This site on leucine-rich repeat-containing protein 20, from Schizophora flies, posed a problem of mixed chemistry. Built mostly from loops, it set greasy side chains among charged groups and exposed backbone. A binder had to cover the nonpolar parts while offering partners to any polar groups it took out of water.

Target sequence: MAHAVVRVVERCENAQDNESLDLSECQLMQIPDAVYHLMRNTQLKTCDLSSNVIKKIPAKFALKFNLITDLNLSHNQMTKLPDELADLNALARLNISHNSFIVLPPVVFKMPKLRELDASHNAIIEIDTDEMITSDNLELVNLRHNPLGRTCHRKLKNVSTSFRLEISEYNEDDDW

The starting design was a helical minibinder of 64 residues: MGFITKKQAERAIALIERIEEIAKIRTPNKEELIGFIKEFRRITGPGSKELRKRFIEALQKLVD

Structure prediction before any mutation:
Amino acid sequence: MAHAVVRVVERCENAQDNESLDLSECQLMQIPDAVYHLMRNTQLKTCDLSSNVIKKIPAKFALKFNLITDLNLSHNQMTKLPDELADLNALARLNISHNSFIVLPPVVFKMPKLRELDASHNAIIEIDTDEMITSDNLELVNLRHNPLGRTCHRKLKNVSTSFRLEISEYNEDDDW
Amino acid sequence: MGFITKKQAERAIALIERIEEIAKIRTPNKEELIGFIKEFRRITGPGSKELRKRFIEALQKLVD
């Protein structure tokens, strides 16, 4: 308790100096309310929440940190993202790898500036390829190491996109 | 081959219903989610579009 609180406060104080909040490896189940208070006068550009045990990001995150360009949510226990993350109007890089998403969260297609999406190492089984094709700003989408169905995998291998798409080879021997 | 037997359909529905019951109790980890996906595909292969849609909906409720 006290050690974790001290670490979070120290990380927030560092972010006040450089606009980069590093809350990685803090054993967080959620973003503590103190973080929103401590960062109230800092225009965060990057936020790293990786390697915690977070299951959900609250809707107020987008309201309070609306200027971020980089968000790292990797290595958590997440299955969904709130629709309000579409309000991160400057977000260019989103890492949701190493989570438990079953579908690509629909909000990622509504992020107006998103260029790079890492959704590797999840449990994603299907993707709406029509929305991917029509995204204007995407440059890289990483979907490697997801249990994509055979039909979805085949469609993704044949789709022509304006961005780099990374998917794993379909391995029939994995009985998957 | 998009065809499944009545027995395969009954087994797929039973799995979907089991997932829906689990969703009332707890949220699984990623390994368990992948296990349900593999079990469904083993039962149905490519399956029916309707059963696959029901299965995905059941999984989504499980993680809600």
């Amino acid at each position: 308790m006290a050690h974790a609180v001290v670490r979070v406060v120290e990380r927030c104080e560092n972010a006040q100096d450089n606009e980069s909040l590093d809350l990685s490896e803090c054993q967080l189940m959620q973003i503590p309310d103190a973080v929103y208070h401590l960062m109230r006068n800092t225009q965060l550009k990057t936020c790293d929440l990786s390697s915690n045990v977070i299951k959900k990001i609250p809707a107020k995150f987008a309201l309070k940190f609306n200027l971020i360009t980089d968000l790292n949510l990797s290595h958590n226990q997440m299955t969904k993202l709130p629709d309000e993350l579409a309000d991160l109007n400057a977000l260019a890089r989103l890492n949701i790898s190493h989570n438990s998403f079953i579908v690509l969260p629909p909000v990622v297609f509504k992020m107006p500036k998103l260029r790079e999406l890492d959704a590797s190492h999840n449990a994603i089984i299907e993707i709406d390829t029509d929305e991917m094709i029509t995204s204007d700003n995407l440059e890289l989408v990483n979907l490697r190491h997801n249990p994509l169905g055979r039909t979805c995998h085949r469609k993704l291998k044949n789709v022509s996109t304006s961005f780099r798409l990374e998917i794993s080879e379909y391995n029939e021997d994995d009985d998957w | 081959m998009g065809f499944i037997t009545k027995k395969q359909a009954e087994r797929a529905i039973a799995l979907i219903e089991r997932i829906e019951e689990i969703a009332k109790i707890r949220t699984p980890n990623k390994e368990e989610l992948i296990g349900f996906i593999k079990e469904f595909r083993r039962i149905t292969g490519p399956g029916s579009k309707e059963l696959r849609k029901r299965f995905i909906e059941a999984l989504q409720k499980l993680v809600d």

All the structures here were computed, and every effect on binding is a prediction drawn from them, not a measurement. Each round made one edit to the parent, the best design up to that point.

## Round 1: Q60E

Q60, on the binder's helix 3, only grazed target residues T79, I102 and V103. The model indicated that Q60E left the interface about as strong as before. The glutamate brushed I102 and V103, probably too lightly for its charge to matter. The starting design remained the parent.

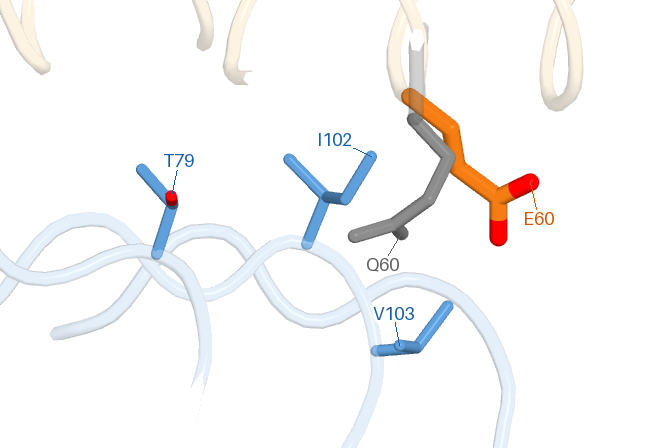
Q60E beside target T79, I102 and V103, with the old side chain gray, the new one orange and the target's residues blue. Here and below, any dashes link polar atoms that lie close in one sampled model; only those that persist from model to model count as bonds in the text.

## Round 2: Q60S

Q60S shortened the same lightly engaged glutamine, and seemed not to matter for predicted binding. Serine kept only a glancing contact with target I102. Apparently the longer side chain contributed little in this parent, which stayed as it was.

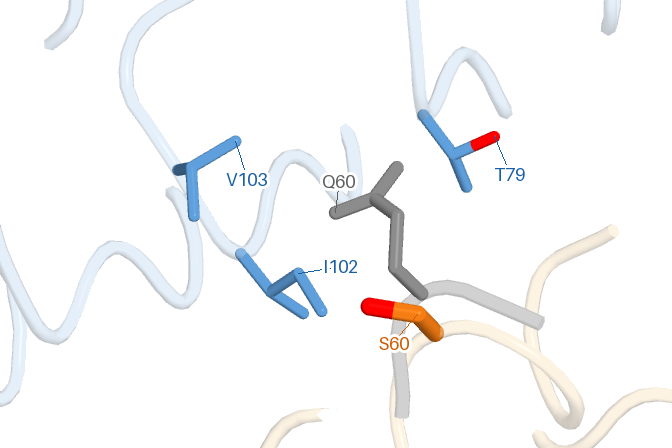
Q60S with target residues T79, I102 and V103.

## Round 3: L33F

L33F put an aromatic ring on helix 2, where the binder's leucine rested against target I102. Predicted binding was impaired, and the edit was dropped. The variant could not be placed reliably on the target, so there were no contacts to interpret, though a rigid ring may have fitted poorly in leucine's space.

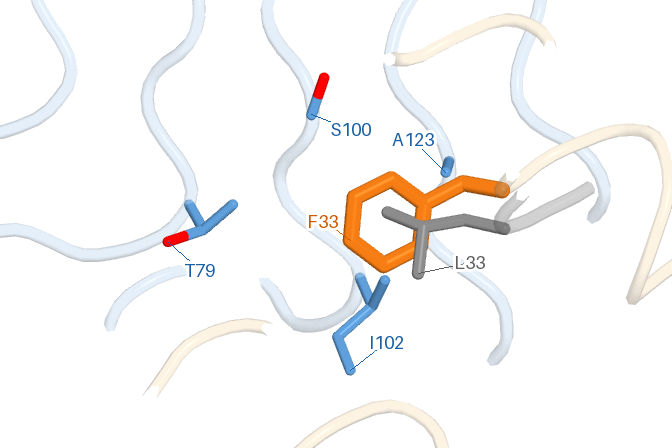
L33F with target residues T79, S100, I102 and A123.

## Round 4: K30Q

The binder's K30, on helix 2, hydrogen-bonded to the backbone of target N99 and H121 and lay against N122. In the computational screen, K30Q was predicted to leave binding essentially unchanged.

Glutamine kept those contacts and added a backbone hydrogen bond with target S100. Elsewhere, binder L33 met target A123 and binder I37 met target P147, while the salt bridge from binder D64 to target K80 was lost. A long, neutral hydrogen-bond donor apparently served as well as a charged one. The parent kept its lysine.

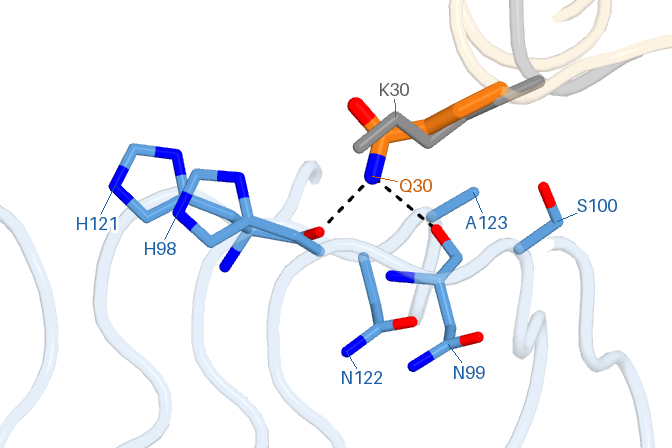
K30Q among target H98, N99, S100, H121, N122 and A123.

## Round 5: P46D

P46D changed the binder's loop between helices 2 and 3, where proline had no lasting contact with the target. With this edit present, the binder's hold was predicted to tighten greatly.

The aspartate hydrogen-bonded to the backbone of target R150 and T151, bonded to the T151 side chain as well, and nestled against R150. These residues lie in a target helix, and a carboxylate is a natural partner for the free backbone NH groups at a helix's start, which probably explained the gain. Binder L33, I37 and F55 also picked up packing against target A123, P147 and I125, respectively. The P46D variant became the parent.

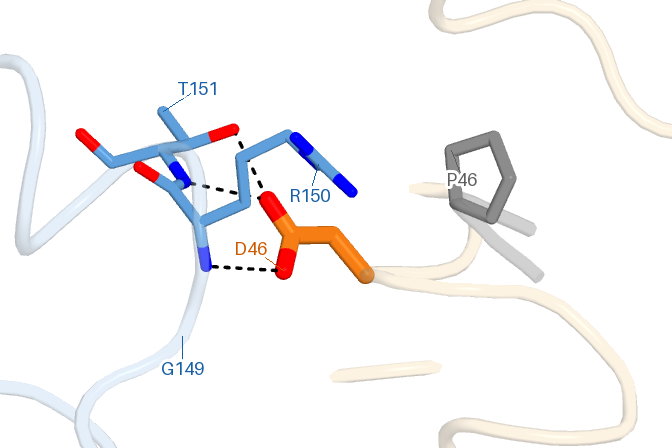
P46D beside target G149, R150 and T151.

## Round 6: K30N

K30N put a short amide in place of the lysine that reached target N122 and the backbone of N99 and H121. Modeling suggested that the binder lost affinity. Asparagine gave up those contacts and hydrogen-bonded to target S100 instead. Since glutamine, just one methylene longer, had kept them in the earlier parent, reach seemed more important than charge. K30 stayed.

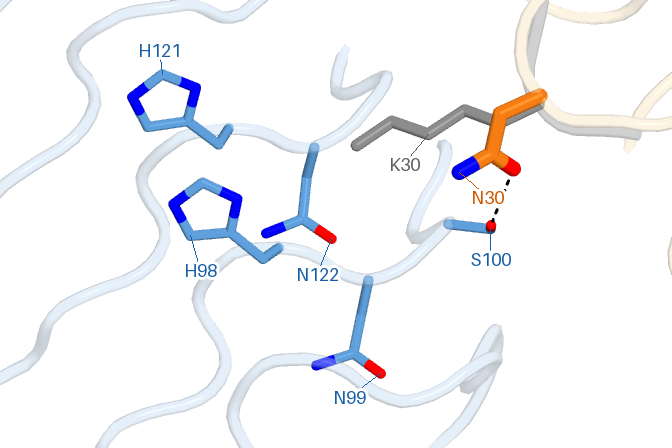
K30N among target H98, N99, S100, H121 and N122.

## Round 7: E21K

E21K reversed a charge on the binder's helix 1, at a position with no persistent target contact. According to the model, the interface kept about the same strength. The lysine found no partner on the target either. Binder R41 lost its packing against target W176, and binder Q60 lost a hydrogen bond that it made in this parent to the backbone of target T79, so neither contact appeared decisive. The edit was not kept.

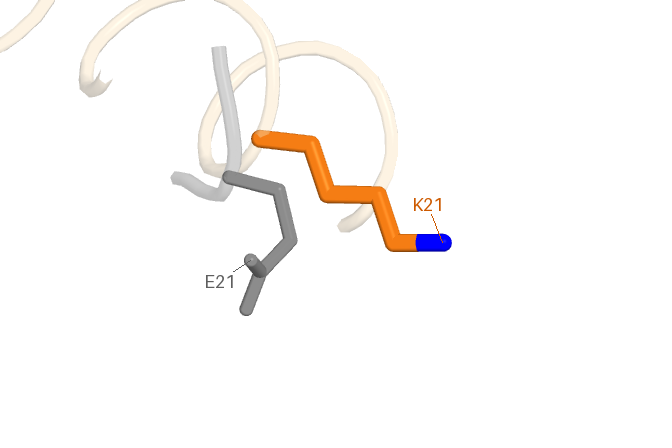
E21K, with no target residue near enough to be drawn.

## Round 8: L33F

L33F was tried again, now in the parent carrying D46, where the leucine touched target I102 and A123. The edit seemed to hurt predicted binding severely, and was discarded.

Phenylalanine still met I102 but no longer A123. Binder K30, about a helical turn away, lost its grip on target N99, H121 and N122, and a new hydrogen bond from binder Q60 to target T79 did not compensate. The larger ring plausibly pushed this end of helix 2 away from the target loops.

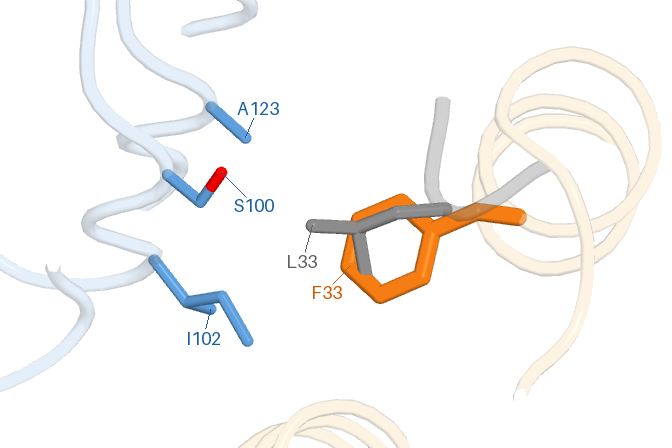
L33F with target residues S100, I102 and A123.

## Round 9: L62A

L62A trimmed a leucine near the end of the binder's helix 3 that had no stable contact with the target. Computed binding improved, and the edit joined P46D in the parent.

Alanine did not engage the target either, and packing was actually lost between binder L33 and target A123 and between binder V63 and target I102. The contacts therefore did not explain the gain. A change in how the binder's helices settled together was possible, but only a guess.

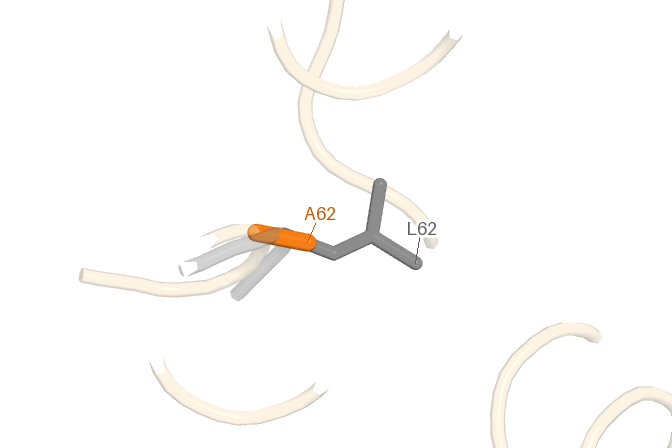
L62A, with no target residue within drawing range.

## Round 10: R52W

R52, on the binder's helix 3, formed a salt bridge with target E126. The screen predicted that R52W would weaken binding. Tryptophan lay against target I125, and binder V63 regained target I102, but the salt bridge was gone. Extra nonpolar contact apparently could not replace a positive partner for the glutamate, and the parent kept R52.

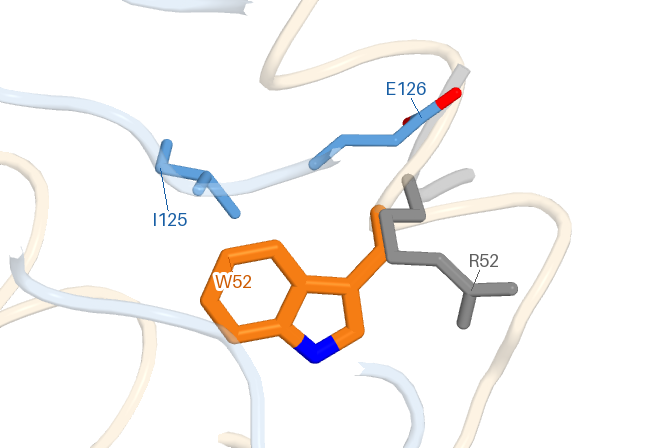
R52W beside target I125 and E126.

## Round 11: M1S

M1S replaced the binder's first residue, which just skimmed target T151. With serine there, the binder's hold was expected to stay much the same. Serine made no consistent target contact, while binder R52 added some packing against target E126. The methionine had probably contributed little, and the parent was unchanged.

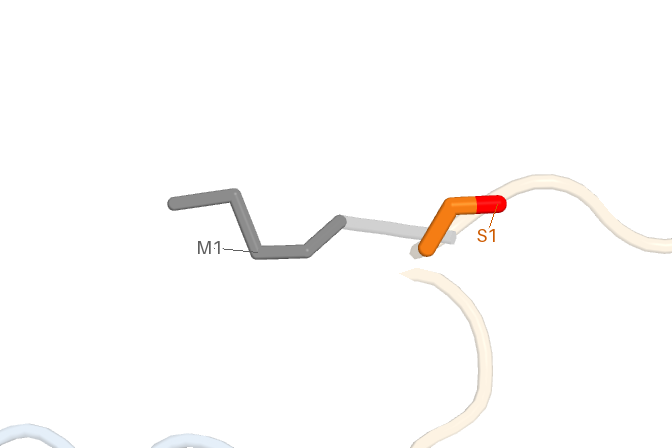
M1S, with the old binder laid onto the new pose and no target residue close enough to draw.

## Round 12: R41Q

The binder's R41, on helix 2, hydrogen-bonded to the backbone of target P147 and L148 and leaned against P147 and W176. Modeling suggested that upon R41Q the binder retained its affinity. Of those contacts, glutamine kept only the bond to the P147 backbone, so the arginine's network seemed worth less than it looked, perhaps because ordering and desolvating an arginine is costly. The edit was not carried forward.

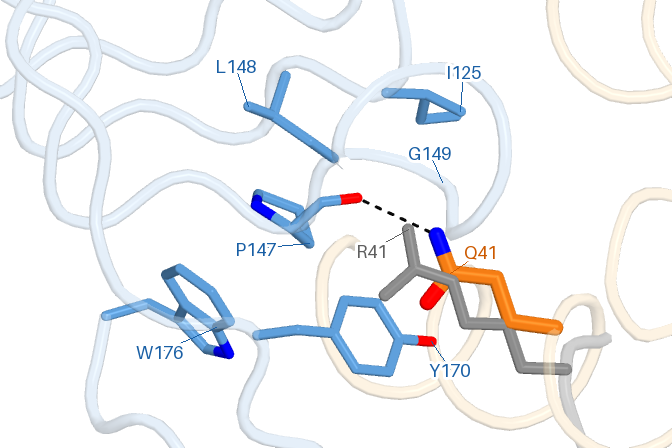
R41Q among target I125, P147, L148, G149, Y170 and W176.

## Round 13: I37R

I37R placed arginine in the middle of the binder's helix 2, where isoleucine sat against target I125 and P147. The model predicted a much weaker interface, and I37 stayed. No trustworthy bound arrangement emerged, leaving the cause uncertain. Most likely a long, charged side chain was a poor substitute on this nonpolar patch.

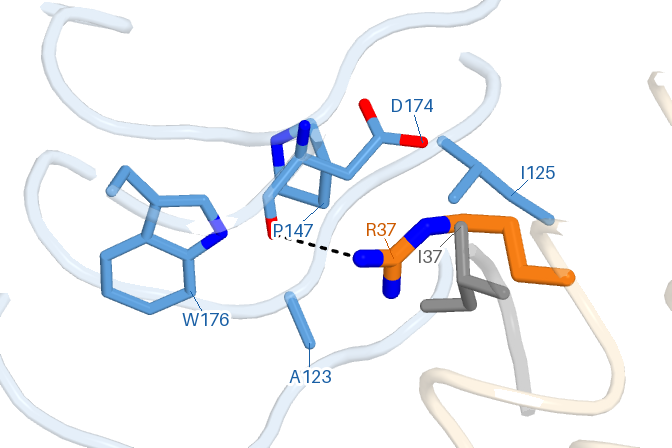
I37R with target A123, I125, P147, D174 and W176.

## Round 14: R41F

R41F removed the side chain's ability to hydrogen-bond to the backbone of target P147 and L148. The edit appeared to make little difference to computed binding. The ring settled against target I125 and G149, and binder D46 lost its packing against target R150. New nonpolar contact may have offset the lost bonds, although together with R41Q the result suggested a simply tolerant position. R41 remained in the parent.

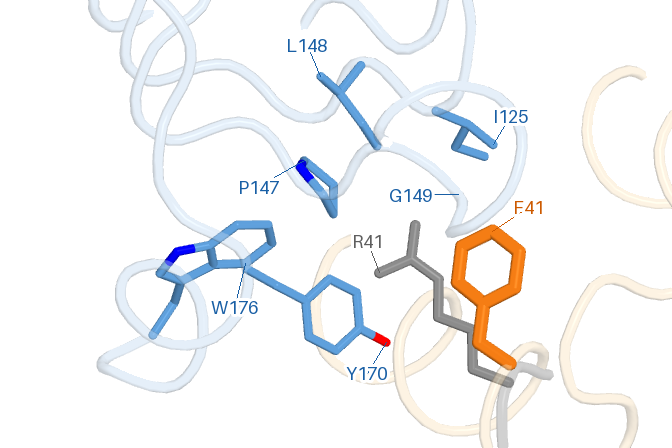
R41F among target I125, P147, L148, G149, Y170 and W176.

## Round 15: I56D

I56, on the binder's helix 3, was seated against target I125 and E126. Under I56D, predicted binding was badly impaired, and the edit was rejected.

Aspartate still touched I125, but brought its negative charge close to that of E126. Hydrogen bonds to the target backbone were lost across the site, from binder K30 to N99, binder R41 to L148 and binder D46 to R150, although binder V63 gained contacts with target T79 and I102. Repulsion and the cost of burying a carboxylate probably shifted the whole binder.

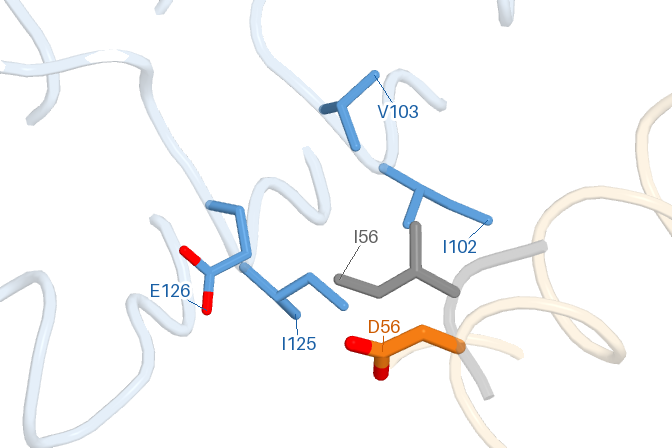
I56D with target I102, V103, I125 and E126.

## Round 16: D46T

D46T exchanged the binder's loop aspartate, hydrogen-bonded to target R150 and T151, for a neutral polar residue. In the screen, it was predicted to weaken binding.

Threonine still touched R150 but made none of those hydrogen bonds. Binder R41 lost its bond to target L148 and binder F55 left target I125, while binder K38 gained a salt bridge with target D174. This suggested that the benefit of P46D owed much to the carboxylate itself, beyond the removal of proline. D46 stayed.

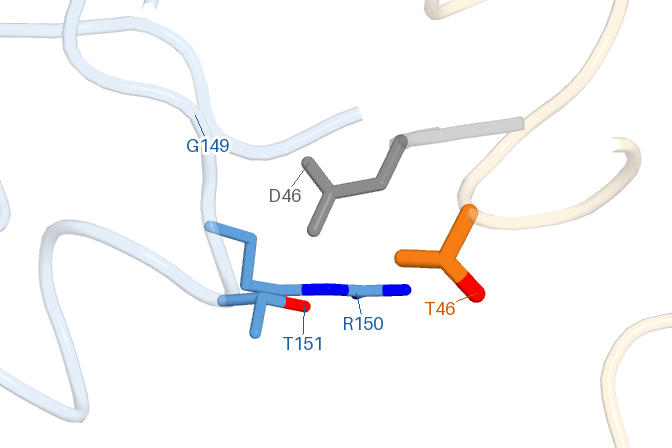
D46T beside target G149, R150 and T151.

## Round 17: Q60Y

Q60Y replaced a binder glutamine that, in this parent, hydrogen-bonded to the backbone of target T79 and rested against K80. With tyrosine present, the binder's hold was predicted to loosen. The ring made only faint contact with target T79, K80 and I102. Glutamate and serine had been tolerated in the starting design, and the T79 bond had been lost harmlessly in round 7, so awkward bulk was the likelier cause. The edit was dropped.

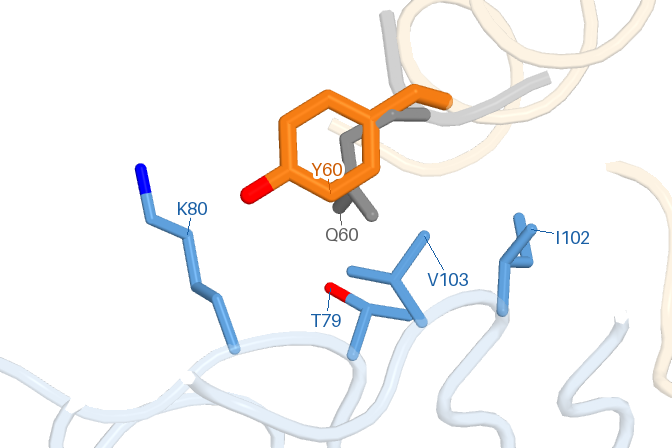
Q60Y with target T79, K80, I102 and V103.

## The best design and what the target wants

The best design carried P46D and L62A, and its sequence was: MGFITKKQAERAIALIERIEEIAKIRTPNKEELIGFIKEFRRITGDGSKELRKRFIEALQKAVD

It ranked far above the start in predicted binding, and its interface was modeled with confidence.

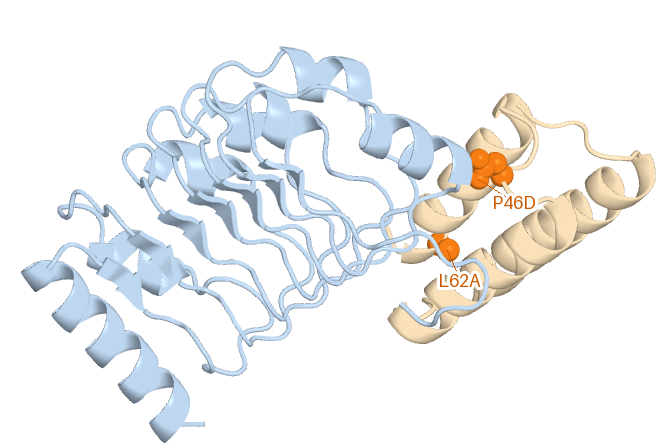
The whole final complex, with the target pale blue, the binder pale orange and the side chains changed by P46D and L62A as orange spheres.

The predictions favored a nonpolar center supplied by helices 2 and 3. Binder L33 and L59 covered target I102, and binder I37, F55 and I56 gathered around target I125, with I37 also reaching P147. Branched aliphatic side chains were preferred over the alternatives tried at 33, 37 and 56, while the roles of F55 and L59 rested on modeled contacts alone.

Around that center, the predictions favored well-placed polar groups: aspartate at binder position 46 for target R150 and T151, a long donor such as lysine or glutamine at 30 for the backbone of target N99 and H121, and arginine at 52 for target E126. Alanine was favored over leucine at 62 for no evident reason, and positions 1, 21 and 41 tolerated the edits tried.

They argued against aromatic bulk at binder positions 33, 52 and 60, a shortened donor at 30, loss of the carboxylate at 46, and charge in the nonpolar center, whether arginine at 37 or aspartate at 56 beside the target's E126.